Mutational analysis of a minibinder against a Propionibacteriaceae HIT family protein

Target, a HIT family protein or one domain of it: MSCVFCSIAEGGIPADVVARDQTGLAFLDLHPKQPGHTLVIPREHVRDLGDGAAAFARIAPLVTSTVARLKAKLGASGIKLVVNSGAEAGQEVFHLHVHLVPFYGQSEKPADREAVVGLLCGDA

Starting binder, 66 residues: YHPLSPEMVERLRDDLEMLEKMIAEATERLRTLSIRDYPARREAMGMAIQTEALRDDLMRRRAAAQ

The two are predicted to dock like this:
């Protein structure tokens, strides 16, 4: 069964990768709510939190290291973590993903996506 | 719930096959697009996500009827 997030995790679809390890991948959302809005996914295909408790636990270190990276590289002062579990909660892709939404307070946000990519995804 | 007729089961199978083909096409487009072509990537990703949601919904309805 086809899954675009599986394809991203396997490297079949190019993504703006922020961080990765053996358990998962962190990449920029194409429709960011804030500059640096990042998705963290397990490499294993699990639909949601109900089916994915073990996979969610395994990616927790990647989630926390990615939070730290967003704060350090983008100057975010806070990161909101959101998991929409189930269609009624707004889940649209049924491959478990954690939204990391940066907030900047009084600090200046990155100006555009190119700035975010330059700060998070190396010297592209 | 209404039990599905043989005709409805066949139609549902055909619809699911069409949706998988559409997802595969959007995935291939995403694979070949320049990583910097954000408008095209957004459009193709949106298509893939919406089509996957429709497929998942139809699969749930099929499972519930069977």
């Amino acid at each position: 069964m086809s899954c675009v997030f599986c394809s991203i995790a396997e490297g079949g679809i190019p993504a703006d990768v922020v961080a990765r390890d053996q358990t998962g991948l962190a990449f920029l959302d194409l429709h960011p709510k804030q500059p640096g809005h990042t998705l963290v996914i397990p490499r294993e295909h699990v639909r949601d939190l109900g089916d994915g408790a073990a996979a969610f636990a395994r990616i927790a270190p990647l989630v926390t290291s990615t939070v730290a990276r967003l704060k350090a590289k983008l100057g975010a002062s806070g990161i909101k973590l959101v998991v929409n579990s189930g269609a009624e909660a707004g889940q649209e892709v049924f491959h478990l993903h954690v939204h990391l939404v940066p907030f900047y307070g009084q600090s200046e946000k990155p100006a555009d996506r190119e700035a975010v990519v330059g700060l998070l995804c190396g010297d592209a | 719930y209404h039990p599905l007729s043989p005709e409805m089961v066949e139609r549902l199978r055909d619809d699911l096959e069409m949706l998988e083909k559409m997802i595969a096409e959007a995935t291939e487009r995403l694979r070949t697009l320049s990583i910097r072509d954000y408008p095209a990537r957004r459009e193709a990703m949106g298509m893939a996500i919406q089509t996957e949601a429709l497929r998942d919904d139809l699969m749930r309805r099929r499972a519930a009827a069977q």

The site consists mostly of target loops, including Met1 to Val4, Ile13 to Asp16, Leu30, His31, Glu92 and Val93, with Arg47 and Arg113 also taking part. The binder meets it with helices 2 and 3 and their connecting loop. All structures and outcomes here are computed predictions, not measurements. Each step mutates the template, meaning the best design so far.

Step 1 introduces Leu30Gln in binder helix 2, and the predicted hold on the target loosens greatly. The leucine rests against target Ile13, whereas the variant has no reliable pose. A polar amide probably suits this hydrophobic contact poorly.

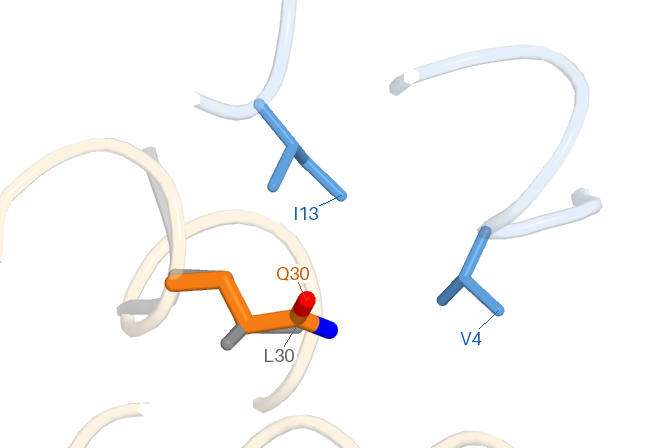
Leu30Gln overlaid on the template's pose, with the old side chain gray, the new one orange, and target Val4 and Ile13 blue. Only one of the repeated predictions is pictured each time, with dashes for its possible hydrogen bonds; the text goes by what most predictions agree on, which may be fewer bonds.

In step 2, Tyr1His is a predicted improvement for binding and enters the template. Neither residue at the binder's N-terminus touches the target consistently at this stage, so the contacts leave the gain unexplained.

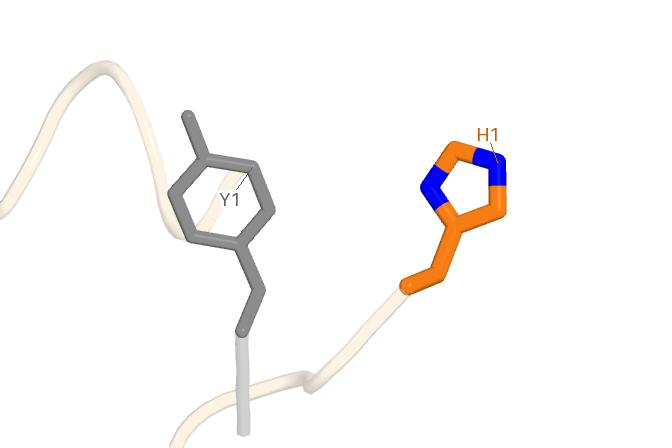
Tyr1His, with the old binder overlaid on the new pose and no target residue near enough to draw.

The Ala48Val variant of step 3 is predicted to perform on par with the template and is not kept. Both side chains, on helix 3, lie against target Val4. Elsewhere, binder Arg55 gains a hydrogen bond to target Ser2 while binder Glu20 and Ile23 let go of that serine, changes that may offset each other.

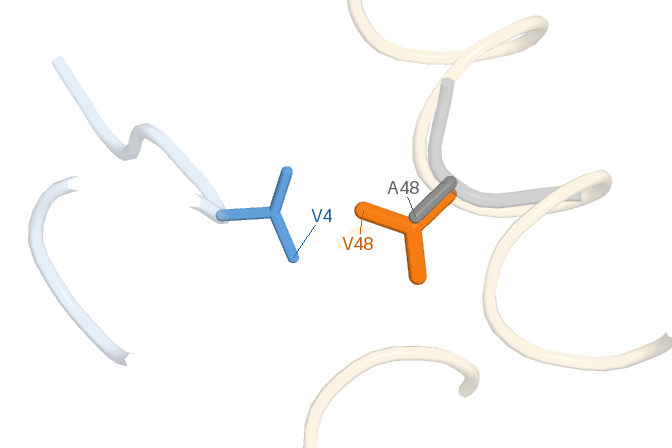
Ala48Val beside target Val4.

As a result of Arg31Leu in step 4, computed affinity falls sharply. The helix 2 arginine leans on target Gly12, and the variant cannot be placed with confidence. A shorter, nonpolar side chain may be a poor match for this stretch of loop backbone.

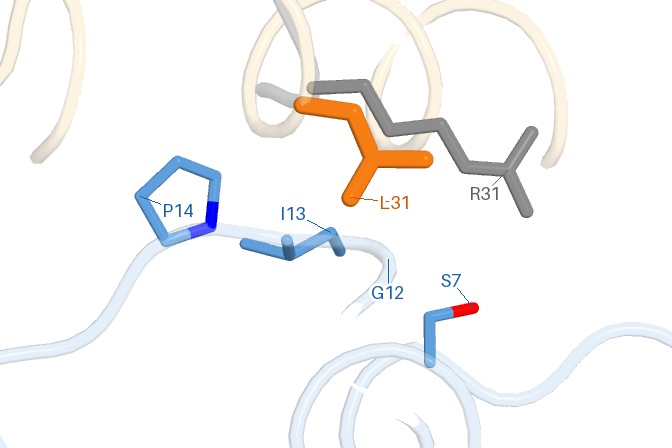
Arg31Leu on the template's pose, with target Ser7, Gly12, Ile13 and Pro14.

Step 5 combines Ala24Ser, Leu33Tyr and Ile35Val, and binding is expected to be far weaker than the template's. Binder Ala24 on helix 2 and Leu33 in the loop only graze target Ser2 and Pro14, respectively, while binder Ile35 sits against target Pro14 and Ala15. No dependable pose results. Shortening the isoleucine is a plausible cause, but it is not tested alone.

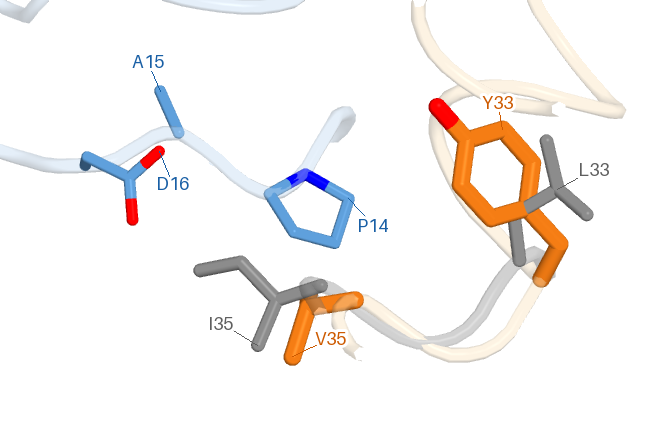
Ile35Val and Leu33Tyr on the template's pose, with target Pro14, Ala15 and Asp16.

With Arg41Ala in step 6, the modelled interaction suffers. This helix 3 arginine forms a salt bridge with target Asp16 and touches target Leu30, and alanine retains only the latter contact. The bridge appears to outweigh any repulsion from nearby target Arg113.

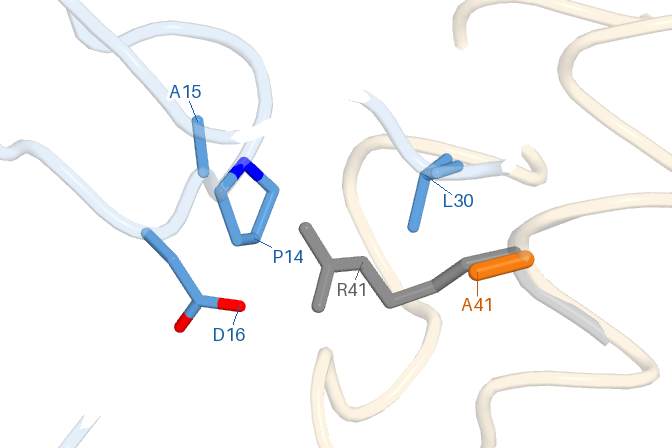
Arg41Ala with target Pro14, Ala15, Asp16 and Leu30.

When step 7 introduces Ile35Arg, Tyr38Leu and Ile49Lys, the predicted hold loosens greatly and the pose changes. Binder position 35 leaves target Pro14 and Ala15, and position 38 leaves target Arg113. Position 49 trades packing against target Glu92 and Val93 for a salt bridge to that glutamate. The new charge pair apparently cannot offset the combined losses.

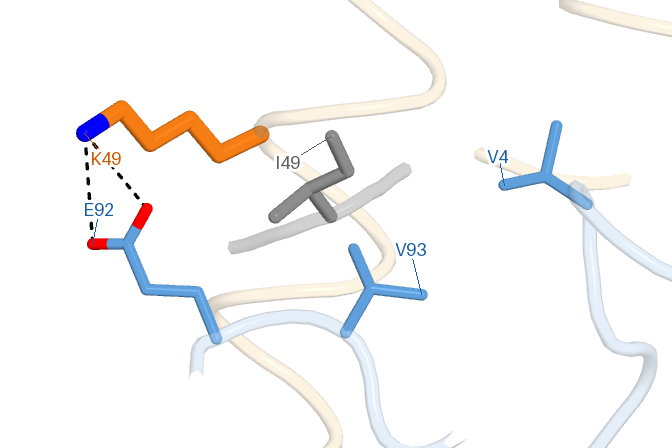
Ile49Lys with target Val4, Glu92 and Val93.

In step 8, Arg41Ile is a predicted setback. Isoleucine still touches target Leu30 but cannot pair with target Asp16, which instead gains a hydrogen bond from binder Tyr38. Neither that bond nor hydrophobic bulk seems to replace the salt bridge.

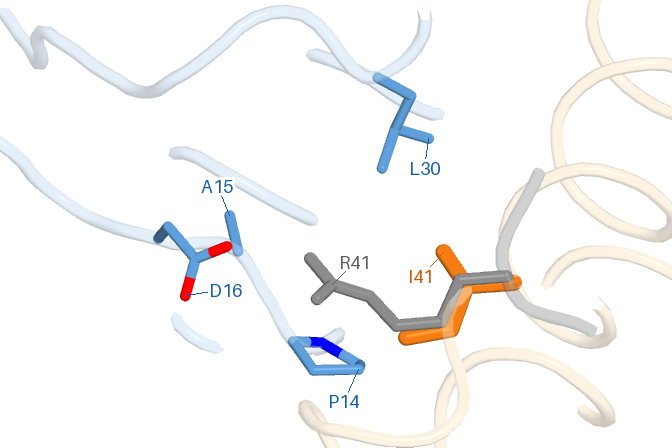
Arg41Ile with target Pro14, Ala15, Asp16 and Leu30.

The Glu52Trp variant of step 9 is computed to perform worse than the template. The helix 3 glutamate fits against target Cys3 and Val4 and hydrogen bonds to the valine's backbone. Tryptophan lies on target Ser2 and Cys3 without that bond, and binder Glu20 and Ile23 lose the serine. The large ring may disturb the fit along the target's N-terminus.

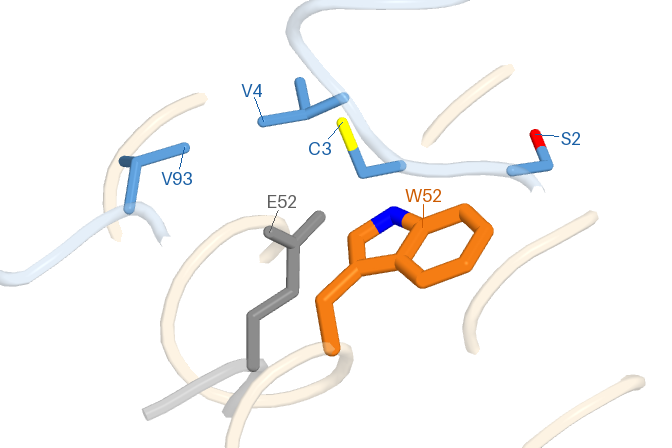
Glu52Trp with target Ser2, Cys3, Val4 and Val93.

Following Tyr38Gln, Arg41Asp and Ile49His in step 10, predicted affinity drops steeply. The original residues engage target Arg113, Asp16, Leu30, Glu92 and Val93, and the variant has no trustworthy placement. An aspartate could repel target Asp16, although its share of the loss is unknown.

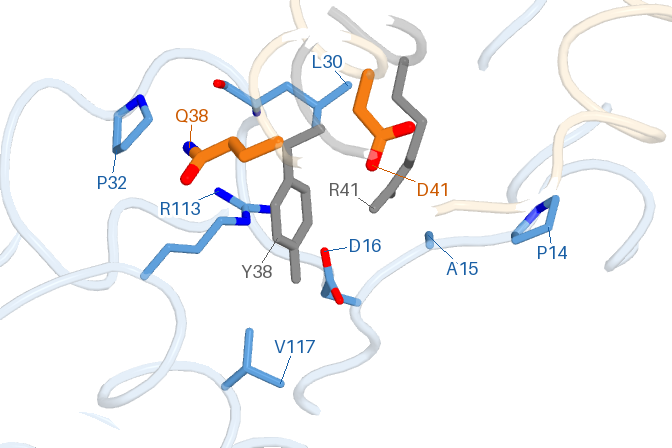
Arg41Asp and Tyr38Gln on the template's pose, with target residues including Asp16, Leu30 and Arg113.

For Arg41Asn in step 11, binding is expected to be far weaker than the template's, and the pose is uncertain. Short, neutral asparagine cannot reproduce the salt bridge to target Asp16. It may also suit target Leu30 less than alanine or isoleucine does, which could explain the larger loss.

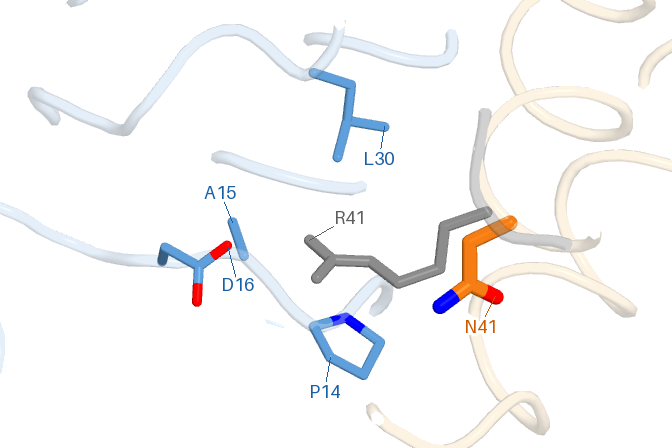
Arg41Asn on the template's pose, with target Pro14, Ala15, Asp16 and Leu30.

With Ala44Val in step 12, the modelled interaction benefits, and the mutation joins Tyr1His in the template. This helix 3 position has no persistent target contact before or after, so any effect is presumably indirect.

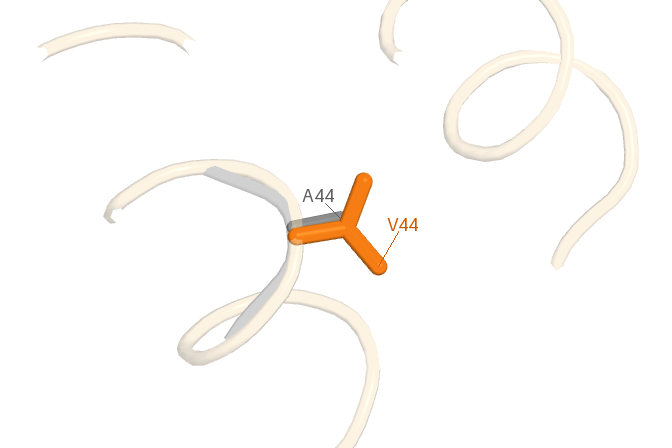
Ala44Val, with no target residue near enough to draw.

Step 13 brings Leu16Glu, Arg42Ser and Ala48Val together, and the predicted hold tightens, so all three are carried forward. Where binder Arg42 lies against target Leu30 and His31, serine hydrogen bonds to the leucine's backbone and, through both its side chain and backbone, to the histidine. Binder Val48 turns a glancing contact with target Val4 into packing, while position 16 on helix 2 remains without a steady partner.

Elsewhere, binder His2 and Arg41 gain hydrogen bonds to target Glu92 and the Pro14 backbone, respectively, and binder Met45 reaches target His31. Binder Glu20 loses target Met1 and Ser2. The small serine may allow a closer fit, but it cannot take sole credit, even though Ala48Val alone is neutral in the earlier template.

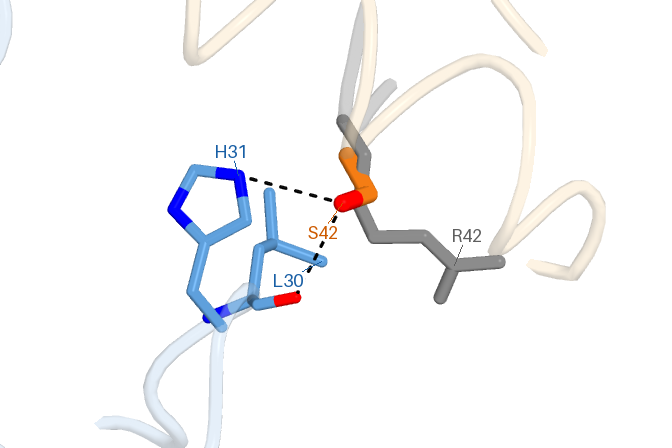
Arg42Ser with target Leu30 and His31.

In step 14, Leu30Phe, Arg31Tyr and Ile35Val are together a large predicted setback. The binder sits differently, with its position 30 moving from target Ile13 to Glu92. Position 31 loses its light contact with target Gly12 to Pro14, and position 35 leaves target Pro14 and Ala15. This target loop may be selective about side-chain shape.

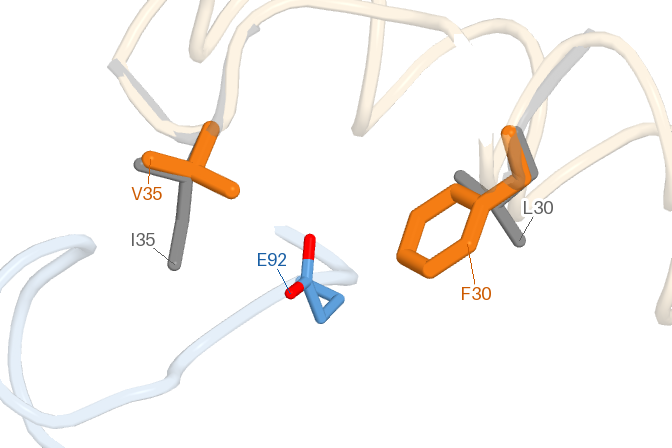
Leu30Phe and Ile35Val with target Glu92, the old binder overlaid on the new pose.

The Asp56Tyr variant of step 15 is predicted to perform about as well as the template and is set aside. This helix 3 position keeps contact with target Phe94 but gives up a salt bridge to target Arg47. Binder Arg60 also parts from that arginine, so reduced repulsion may balance the loss.

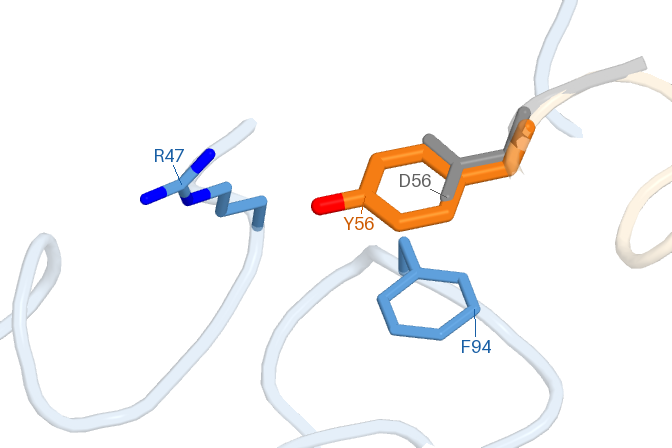
Asp56Tyr with target Arg47 and Phe94.

As a result of Met45Val in step 16, computed affinity decreases. The helix 3 methionine spans target Val4, Leu30 and His31, whereas valine reaches only the leucine. Length and flexibility probably let methionine cover this largely nonpolar patch.

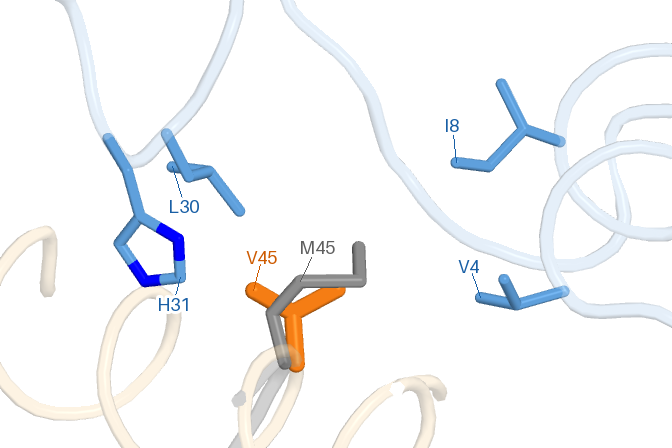
Met45Val with target Val4, Ile8, Leu30 and His31.

For Arg55Phe in step 17, binding is expected to roughly match that of the template, which is retained. Phenylalanine preserves this helix 3 contact with target Met1 but drops the hydrogen bonds to target Ser2. New bonds from binder Glu52 to that serine and from binder Arg31 to the target Gly12 backbone may compensate.

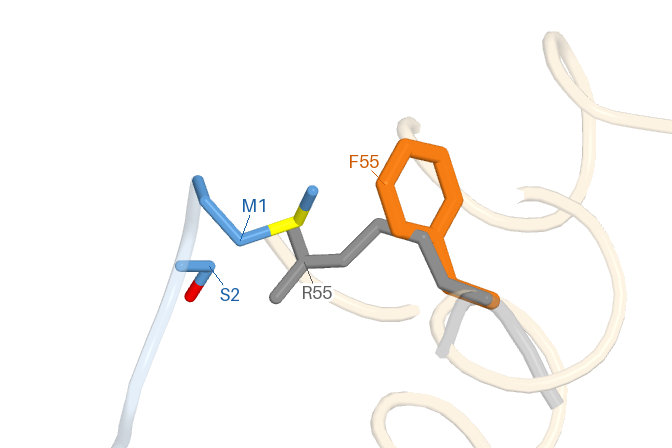
Arg55Phe with target Met1 and Ser2.

With Arg41Pro, Ser42Gly and Arg60Gln in step 18, the modelled interaction suffers badly, and no credible pose emerges. The mutations remove side chains that bond to target Pro14, Asp16, Leu30 and His31, along with one beside target Arg47. Proline and glycine could also destabilize helix 3, but the contributions cannot be separated.

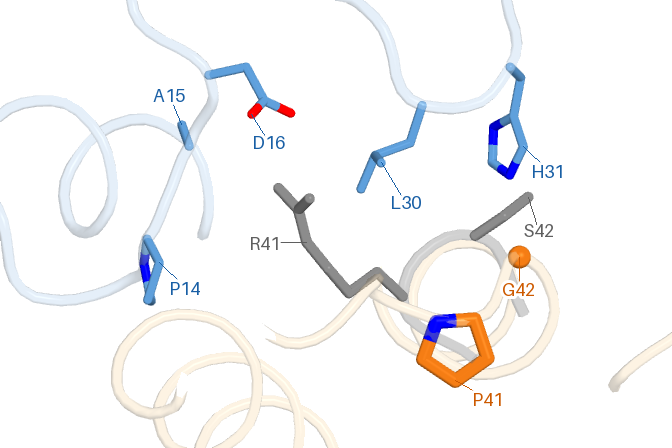
Arg41Pro and Ser42Gly on the template's pose, with target Pro14, Ala15, Asp16, Leu30 and His31.

The best design comes from step 13 and carries Tyr1His, Leu16Glu, Arg42Ser, Ala44Val and Ala48Val. It is predicted to bind far better than the starting binder, with a confidently modelled interface.

Final binder: HHPLSPEMVERLRDDEEMLEKMIAEATERLRTLSIRDYPARSEVMGMVIQTEALRDDLMRRRAAAQ

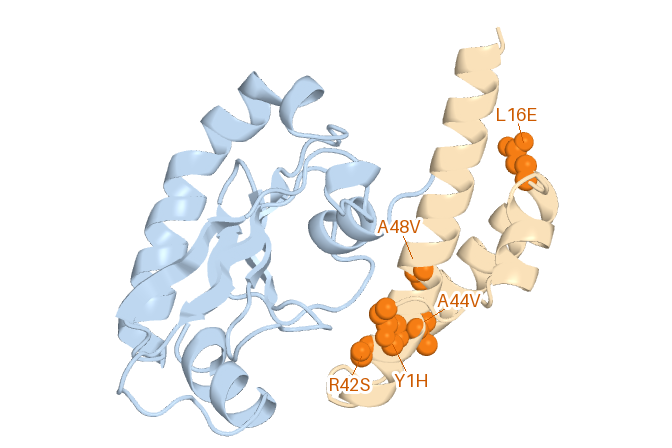
The final complex, with the target pale blue, the binder pale orange and side chains that differ from the start as orange spheres.

Overall, the predictions favor an interface carried by binder helix 3, with arginine at 41 to pair with target Asp16, a long hydrophobic methionine at 45 across target Val4, Leu30 and His31, and glutamate at 52 to bond to the target Val4 backbone. Serine at 42, valine at 48 and glutamate at 16 are favored as a group. Histidine at 1, which touches target His31 in the final complex, and valine at 44 help for less clear reasons. Along the target's Gly12 to Ala15 loop, the predictions favor keeping binder Leu30 and Arg31, and probably Ile35, which is changed only in combinations. Binder positions 55 and 56 each accept an aromatic residue without gain. The predictions argue against a polar residue at binder position 30, leucine at 31, loss of the positive charge at 41, a short side chain at 45 and a bulky ring at 52.